The target is a tetracycline repressor-like C-terminal domain-containing protein from Planotetraspora silvatica, possibly just one domain of it: MAGEAVLRKRFEQARDDGSLPEGVEPRVLATYVTALSQGIAVEAASGTPRADLDAMIDLALERLPWE

The starting binder is a 126-residue nanobody: QVQLQESGGGLVQAGGSLRLSCAASGSVPYIILMGWYRQAPGKEREFVAGIYSNGRAYYADSVKGRFTISRDNAKNTVYLQMNSLKPEDTAVYYCAVNTNLAVYGGPLDPDEMDYWGQGTQVTVSS

Structure prediction before any mutation:
Amino acid sequence: MAGEAVLRKRFEQARDDGSLPEGVEPRVLATYVTALSQGIAVEAASGTPRADLDAMIDLALERLPWE
Amino acid sequence: QVQLQESGGGLVQAGGSLRLSCAASGSVPYIILMGWYRQAPGKEREFVAGIYSNGRAYYADSVKGRFTISRDNAKNTVYLQMNSLKPEDTAVYYCAVNTNLAVYGGPLDPDEMDYWGQGTQVTVSS
């Protein structure tokens, strides 16, 4: 997926800038986020209620390793 | 297909305020990220503010403390409250949305935004 490669480059830049927490691998984080995005898209297309989709986004953003 | 309509631009004196709105219409999928970008004459389009569907917001350093982004998920509408406006805020302001998850809490590259509005002019006179 083209977006995964773009995310990886961004996370590499964040690591180089000191914005990414120590020990977080850009490649792995990009794959993880891509998998989450794909899962959320499937749930949305399957008719999962909006409140549940919003909660999934909230959980994902809370659990991601950034500053 | 998503269509974005901005409103609320105009002419204002330095120190003044404006509130921009942008509503998404058409076949609107779940919108993860809504945001505002701006482009001044002779400059590249730059990130201003973005807000995730859960309400988490991010701002360019140049607008922090002066601009507030908010969204109404039921209406698929994003707002930008611009206070303490300066002449350097003069630009065409663009609404943009992304239906994919943008993880990094900083500005999203314009090339990653899925849909764009046509823009609304904001002019701040001294």
């Amino acid at each position: 997926m083209a977006g995964e490669a773009v995310l990886r480059k961004r996370f590499e830049q964040a690591r180089d800038d000191g914005s990414l927490p120590e020990g977080v691998e850009p490649r792995v984080l990009a794959t993880y986020v891509t998998a989450l995005s794909q899962g959320i898209a499937v749930e949305a297309a399957s008719g999962t209620p909006r409140a549940d989709l919003d909660a999934m986004i909230d959980l994902a953003l809370e659990r991601l390793p950034w500053e | 297909q998503v269509q974005l309509q901005e409103s609320g631009g105009g002419l204002v004196q330095a120190g003044g305020s404006l509130r921009l709105s942008c509503a998404a219409s058409g076949s609107v999928p779940y919108i993860i990220l809504m945001g505002w970008y701006r482009q001044a004459p002779g400059k590249e389009r730059e990130f201003v503010a973005g807000i995730y569907s859960n309400g988490r917001a991010y701002y360019a350093d140049s607008v922090k403390g002066r601009f507030t982004i908010s969204r109404d998920n039921a209406k698929n509408t994003v707002y930008l409250q611009m206070n303490s406006l300066k002449p350097e805020d003069t630009a065409v302001y663009y609404c943009a949305v992304n239906t994919n998850l943008a993880v990094y809490g900083g500005p999203l590259d314009p090339d990653e935004m899925d849909y764009w509005g046509q823009g609304t002019q904001v002019t701040v006179s001294s």

The site is largely helical. Numbered sequentially rather than by an antibody scheme, the binder's Tyr30, in CDR1, rests against target Ile40, Ala44, Arg50, Leu53 and Ile57 and hydrogen-bonds to target Asp54. CDR2 meets target Ile57, Asp58 and Leu61. In CDR3, Leu101 lies against target Val33 and Leu36, its backbone bonded to target Ser37, while Val103 and Tyr104 flank target Phe11.

All structures and effects on binding here are computed, not measured. Each round alters the parent sequence, the best design so far.

## Round 1

The predicted effect of Tyr104→Arg is that binding gets neither stronger nor weaker. The binder's tyrosine lies against target Phe11 and Ala14; arginine instead forms a salt bridge with target Glu67 and a hydrogen bond to the target backbone at Leu61. Polar gains apparently balance the lost nonpolar contact, and the parent sequence stays.

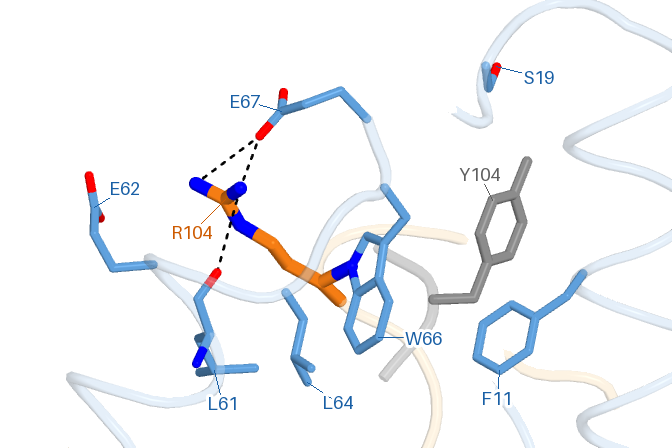
Tyr104→Arg near target Phe11, Leu61 and Glu67, with the old side chain gray, the new one orange and target residues blue. Only one of the repeated predictions is pictured each time, with dashes for its possible hydrogen bonds; the text goes by what most predictions agree on, which may be fewer bonds.

## Round 2

Tyr30→Arg/Leu101→Pro/Val103→Leu is expected to lower affinity and is set aside. The variant cannot be placed reliably on the target. Arginine would put a charge in the largely hydrophobic site of binder Tyr30, and proline lacks the backbone NH that Leu101 may offer target Ser37, but neither effect is isolated.

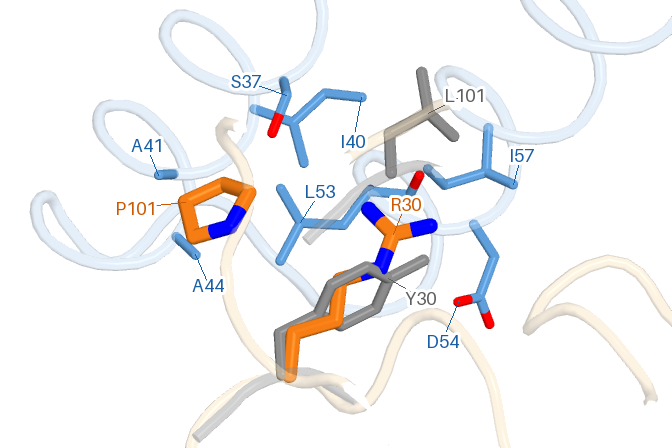
Tyr30→Arg and Leu101→Pro, laid onto the parent's pose, near target Ser37, Ile40 and Ile57.

## Round 3

The Asn54→Thr/Pro107→Asp variant is predicted to engage the target as strongly as the parent sequence, which is retained. Threonine still touches target Ile57 and Asp58 but loses asparagine's hydrogen bond to the latter. New bonds from binder Ser53 to target Asp54, and from the binder backbone at Asp107 to target Arg10, may compensate.

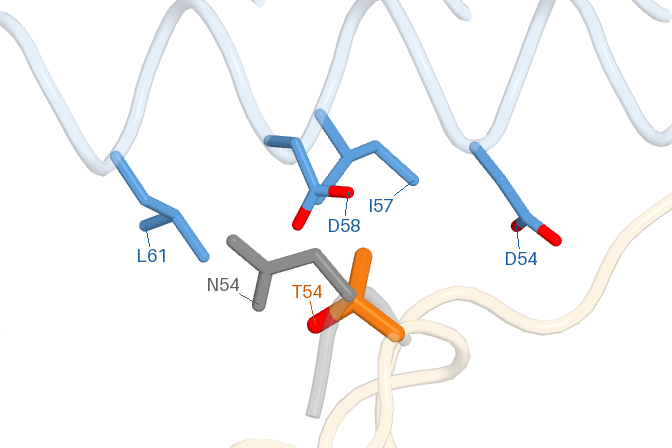
Asn54→Thr beside target Ile57 and Asp58.

## Round 4

Tyr30→Phe/Arg56→Gly/Val103→Met/Tyr104→Phe is modelled to bind about the same, so the parent sequence stands. Binder Phe30 keeps the ring contacts but lacks the hydroxyl to bond with target Asp54, and Gly56 gives up target Leu61. In a shifted pose, binder Met103 only grazes target Arg10, while Phe104 takes over target Val33, Leu64 and Trp66. The ring at binder position 30 may matter more than its hydroxyl.

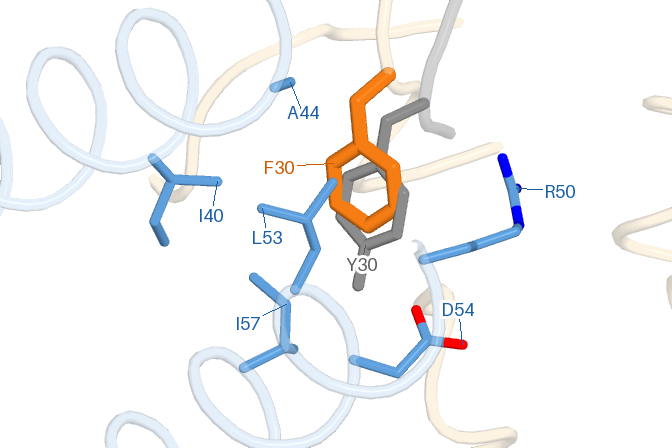
Tyr30→Phe among target Ile40, Leu53, Asp54 and Ile57.

## Round 5

For Asn54→Arg/Tyr104→His, the predicted verdict is an improved binder, and it becomes the parent sequence. Binder Arg54 turns a hydrogen bond with target Asp58 into a salt bridge, while His104 leaves target Phe11 to touch Trp66 and bond with Glu67. The pose shifts, and binder Ser53 bonds to target Asp54. Both replacements plausibly suit these acidic surroundings, though their shares cannot be separated.

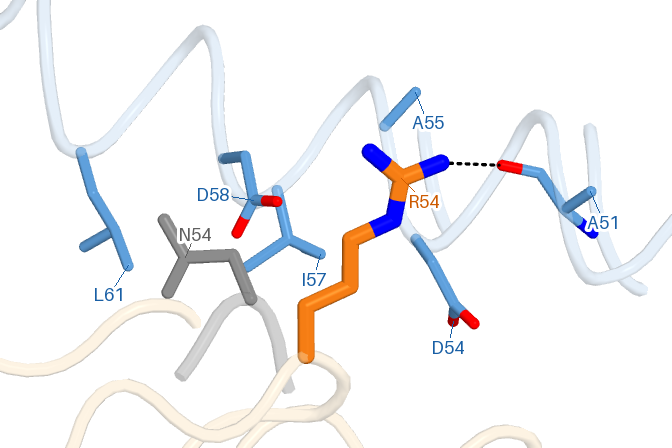
Asn54→Arg beside target Asp54, Ala55 and Asp58.

## Round 6

Tyr52→Gln/Arg54→Ser/Arg56→Ser/Asn100→Ser is computed to disfavor complex formation strongly and is discarded. No dependable pose emerges. The serines at binder positions 54 and 56 cannot form the parent's salt bridges with target Asp58 and Glu62, and Gln52 removes a ring from target Ile57 and Leu61. These losses may add up.

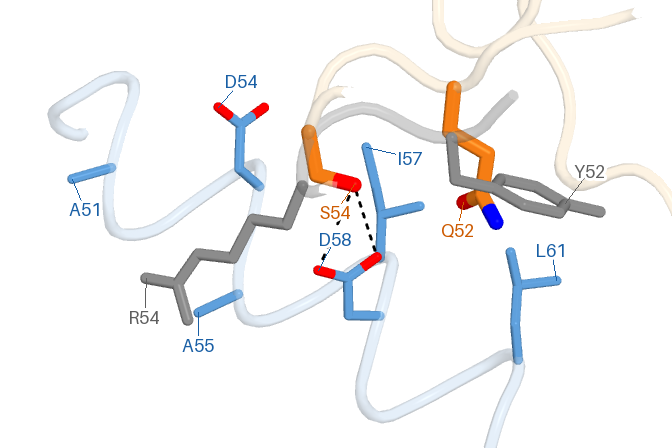
Arg54→Ser and Tyr52→Gln near target Ile57, Asp58 and Leu61.

## Round 7

The expected effect of Tyr30→Pro/Ser53→Gly/Arg56→Tyr/Asp109→Glu is much weaker binding, so the parent sequence stays. The complex is too uncertain to read. Proline could hardly fill the space of binder Tyr30, and the side chains bonding to target Asp54 and Glu62 are removed, so no single cause stands out.

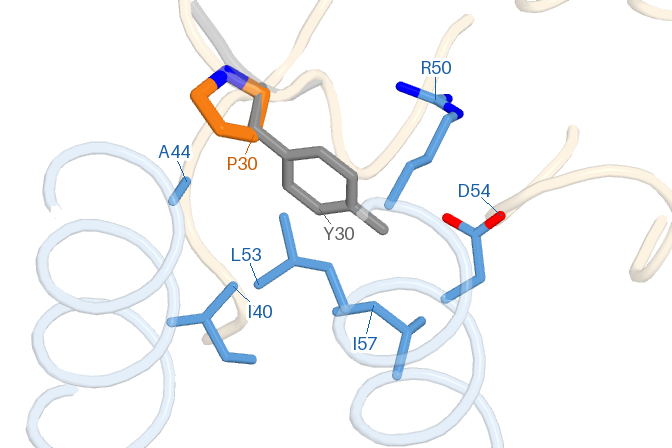
Tyr30→Pro, laid onto the parent's pose, near target Ile40, Asp54 and Ile57.

## Round 8

His104→Arg is expected to leave affinity intact and is not adopted. Arginine still lies against target Trp66 but exchanges histidine's hydrogen bond with target Glu67 for one to the Trp66 backbone. Binder Glu112 also gains a salt bridge with target Arg10. Either hydrogen-bond donor seems to serve at position 104.

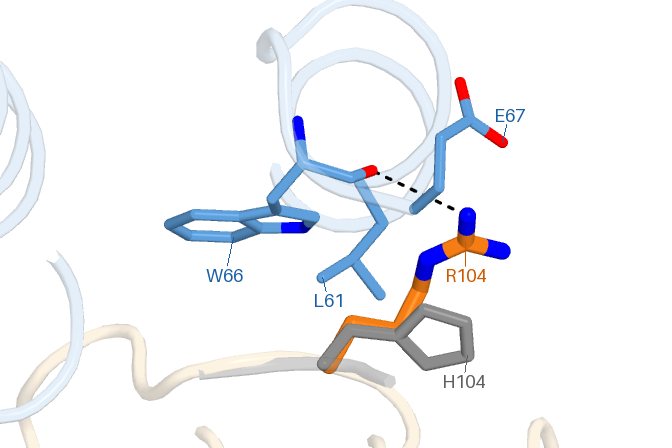
His104→Arg beside target Trp66 and Glu67.

## Round 9

The Val103→Gly variant is predicted to engage the target more strongly and becomes the parent sequence. Valine presses against target Arg10 and Phe11, whereas glycine only skims the surface, and binder Glu112 forms a salt bridge with Arg10. That bridge also appears in round 8 without benefit, so extra room or backbone freedom in CDR3 may be the better explanation.

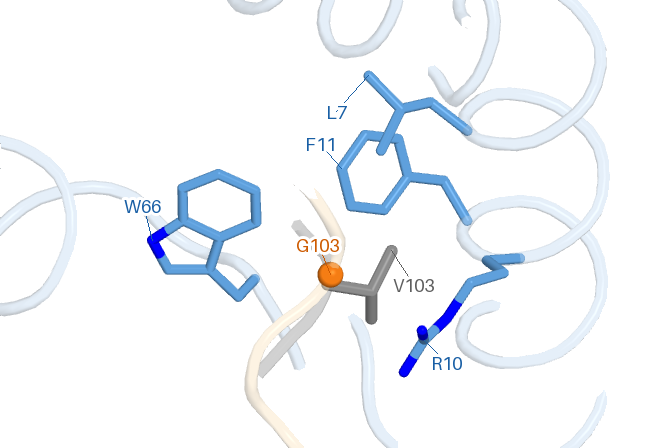
Val103→Gly near target Arg10, Phe11 and Trp66.

## Round 10

Leu33→Arg/Ala102→Met is modelled to bind far worse and is rejected. No credible pose is found. In the parent sequence, binder Leu33 has no lasting target contact and Ala102 only brushes target Leu7 and Trp66. Lost contacts therefore do not explain the result, and either larger side chain could be responsible.

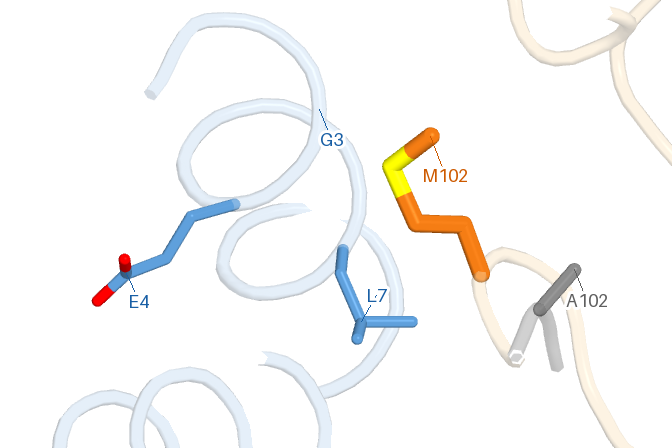
Ala102→Met near target Gly3, Glu4 and Leu7.

## Round 11

For Ala102→Met/His104→Arg/Asp109→Lys/Met113→Ile, the predicted verdict is an improved binder, and all four are carried forward. Binder Met102 reaches target Gly3, Val6 and Leu7, a nonpolar patch suited to its flexible side chain, and its backbone bonds to target Arg10. Binder Arg104 hydrogen-bonds to the target backbone at Leu61, Glu62 and Leu64; Lys109 bonds to target Gln13; Ile113 stays off the interface. Credit cannot be divided, but methionine's acceptability here casts suspicion on Leu33→Arg in round 10.

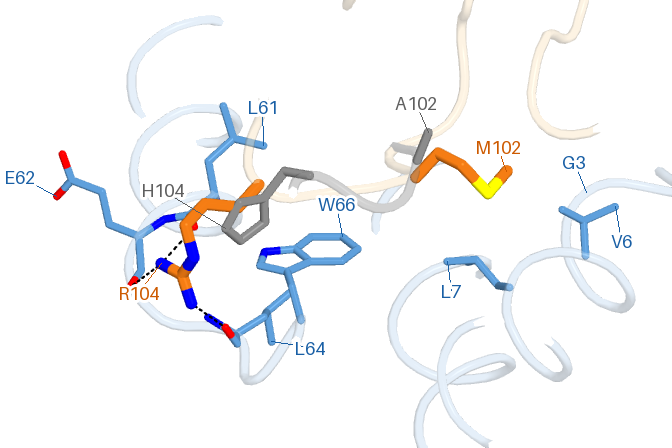
His104→Arg and Ala102→Met with target Val6, Leu7, Leu61 and Trp66.

## Round 12

Arg54→Asn/Met102→Ala/Arg104→Tyr/Asp111→Gly is predicted to disfavor complex formation strongly, and the parent sequence holds. Binder Asn54 loses the salt bridge with target Asp58, and Ala102 scarcely reaches target Leu7. In a shifted pose, binder Tyr104 finds target Phe11, Leu29 and Trp66, trading arginine's backbone bonds for one to target Pro65. Binder Gly111 makes no lasting contact. The new aromatic contacts apparently cannot offset the combined losses.

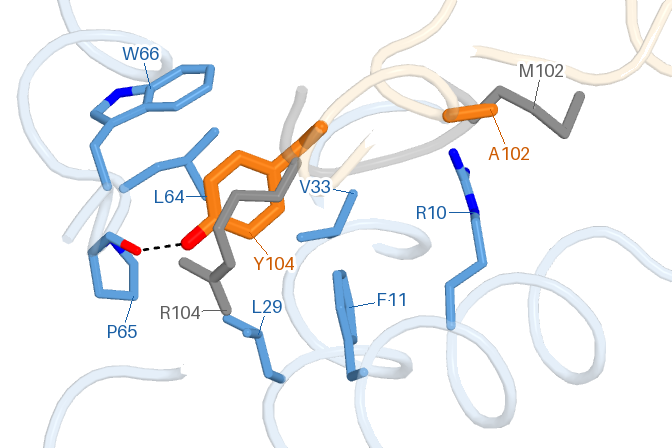
Arg104→Tyr and Met102→Ala, with the old binder laid onto the new pose, near target Arg10, Phe11 and Trp66.

## Round 13

The predicted effect of Arg56→Lys is weaker binding, so arginine stays. It lightly touches target Asp58, Leu61 and Glu62, whereas lysine keeps no lasting contact, and binder Arg104 loses its bond to the target's Glu62 backbone. Arginine's longer reach may help in this pose, although glycine is tolerated in the different setting of round 4.

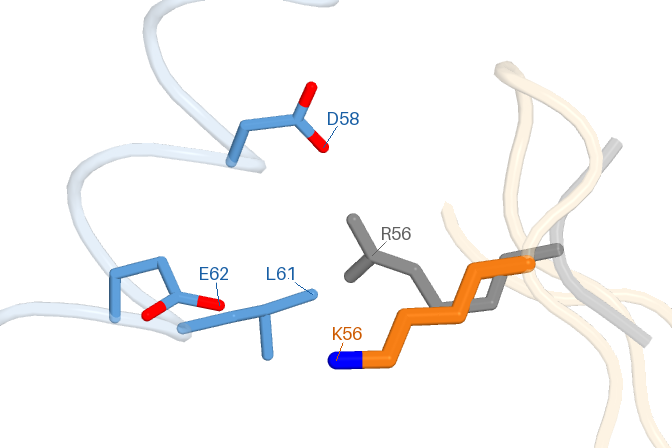
Arg56→Lys near target Asp58, Leu61 and Glu62.

## Round 14

Gly103→Lys is expected to lower affinity sharply and is rejected. Where glycine leaves space, lysine presses against target Arg10, bringing like charges together. Repulsion and crowding probably both contribute. The disturbance reaches binder Tyr30, which loses contact with target Ala44 and Arg50.

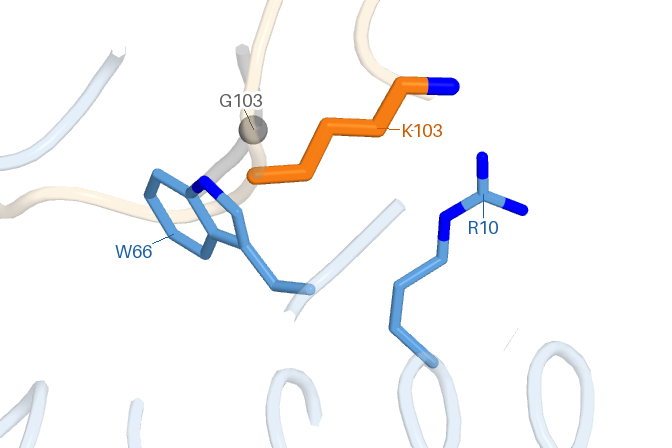
Gly103→Lys beside target Arg10 and Trp66.

## Round 15

The Ser53→Thr/Leu101→Pro/Arg104→Tyr/Asp111→Ser variant is predicted to engage the target far less strongly and is dropped. Its placement is unresolved. As in round 2, proline may break the binder's backbone bond to target Ser37, and tyrosine is unlikely to reproduce the hydrogen bonds of binder Arg104. Neither replacement is tested alone here.

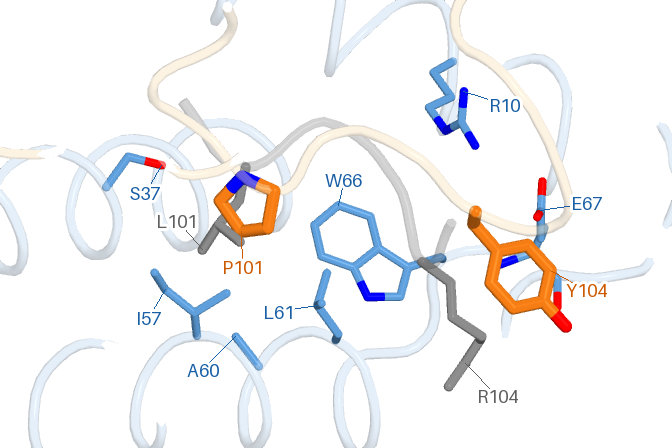
Arg104→Tyr and Leu101→Pro, laid onto the parent's pose, near target Ser37, Leu61 and Trp66.

## Round 16

Ile32→Val/Ser53→Arg/Arg54→Gln/Gly103→Phe is modelled to bind far worse, leaving the parent sequence in place. No trustworthy pose results. Valine shortens the binder's reach toward target Ile57, glutamine cannot form a salt bridge with target Asp58, and bulky side chains replace small ones at binder positions 53 and 103. Any of these could contribute.

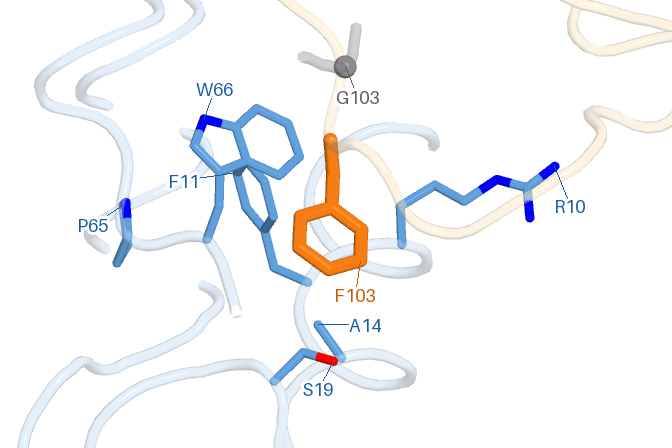
Gly103→Phe near target Arg10, Phe11 and Trp66.

## Round 17

For Asp111→Phe, the predicted verdict is a severely impaired binder with no well-defined pose, so aspartate is kept. It only grazes target Val6 and Lys9, and such light contacts do not explain the loss. Its charge may complement Lys9 or help shape CDR3, which would also fit the declines that accompany glycine and serine at this position.

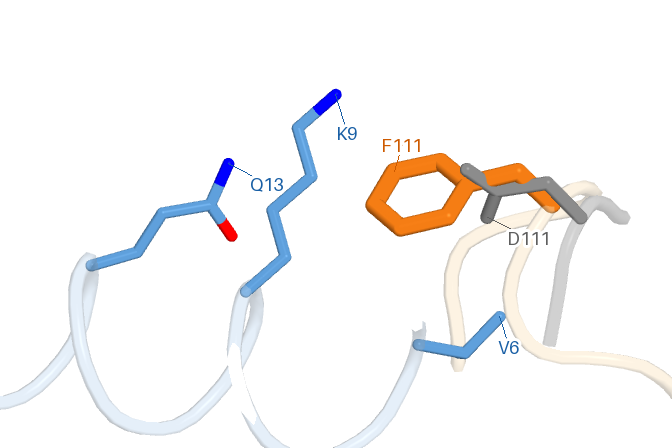
Asp111→Phe near target Val6, Lys9 and Gln13.

## Round 18

Leu33→Arg/Gly105→Asp is expected to disfavor complex formation strongly and is not retained. Both new side chains brush target Leu61, where the old residues make no lasting contact. Meanwhile binder Arg54, Asn100 and Leu101 lose touch with target Ala55, Ser37 and Trp66, respectively. Arg33 again accompanies a large decline, perhaps by disturbing the neighboring loops.

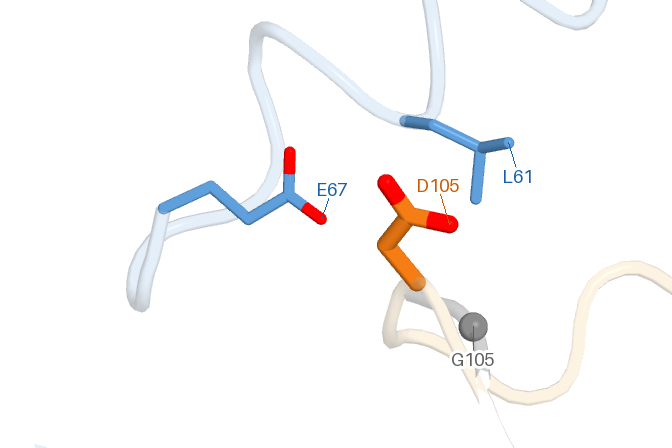
Gly105→Asp near target Leu61 and Glu67.

## Round 19

The computed effect of Pro29→Ser/Gly105→Asp/Pro107→Arg is stronger binding, and the variant becomes the parent sequence. Binder Ser29 just reaches target Ala41, while Asp105 and Arg107, like their predecessors, make no lasting contact. The contacts do not explain the gain; removing prolines may let the loops settle differently. Tolerance of Asp105 here points again to Arg33 in round 18.

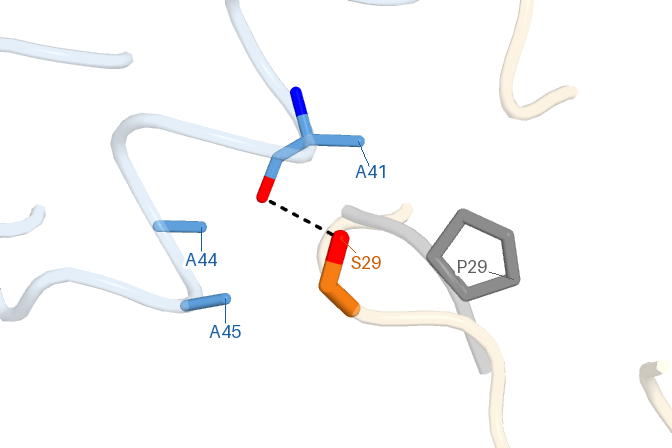
Pro29→Ser near target Ala41, Ala44 and Ala45.

## What the predictions favor

The best design comes from round 19 and is predicted to bind far better than the starting nanobody, with a confidently modelled interface: QVQLQESGGGLVQAGGSLRLSCAASGSVSYIILMGWYRQAPGKEREFVAGIYSRGRAYYADSVKGRFTISRDNAKNTVYLQMNSLKPEDTAVYYCAVNTNLMGRDGRLKPDEIDYWGQGTQVTVSS

It carries Pro29→Ser/Asn54→Arg/Ala102→Met/Val103→Gly/Tyr104→Arg/Gly105→Asp/Pro107→Arg/Asp109→Lys/Met113→Ile.

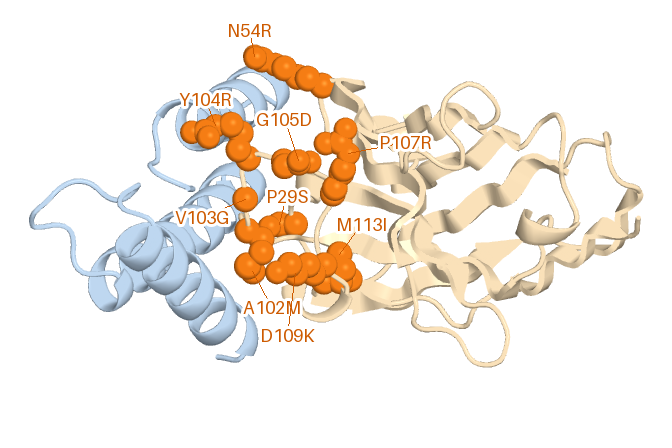
The final complex, with the target pale blue, the binder pale orange and side chains that differ from the start as orange spheres.

The predictions favor hydrophobic anchors bordered by matched polar groups. The binder's anchors are an aromatic ring at position 30 against target Ile40, Leu53 and Ile57, leucine at 101 against target Leu36 with its backbone bonded to Ser37, and methionine at 102 against target Leu7. Binder Ile32 and Tyr52 add nonpolar contact with target Ile57 and Leu61.

The target's acidic edge favors donors and positive charge on the binder: Ser53 for target Asp54, Arg54 for target Asp58, arginine over lysine at 56, and arginine or histidine at 104 beside target Trp66 and Glu67. Near target Arg10 the preference reverses, with binder Glu112 supplying negative charge and Gly103 leaving room.

Single replacements argue against lysine at binder position 103 and phenylalanine at 111. Less directly, because they appear only in combinations, the predictions also discourage arginine at 33, proline at 101 and loss of the ring at 30.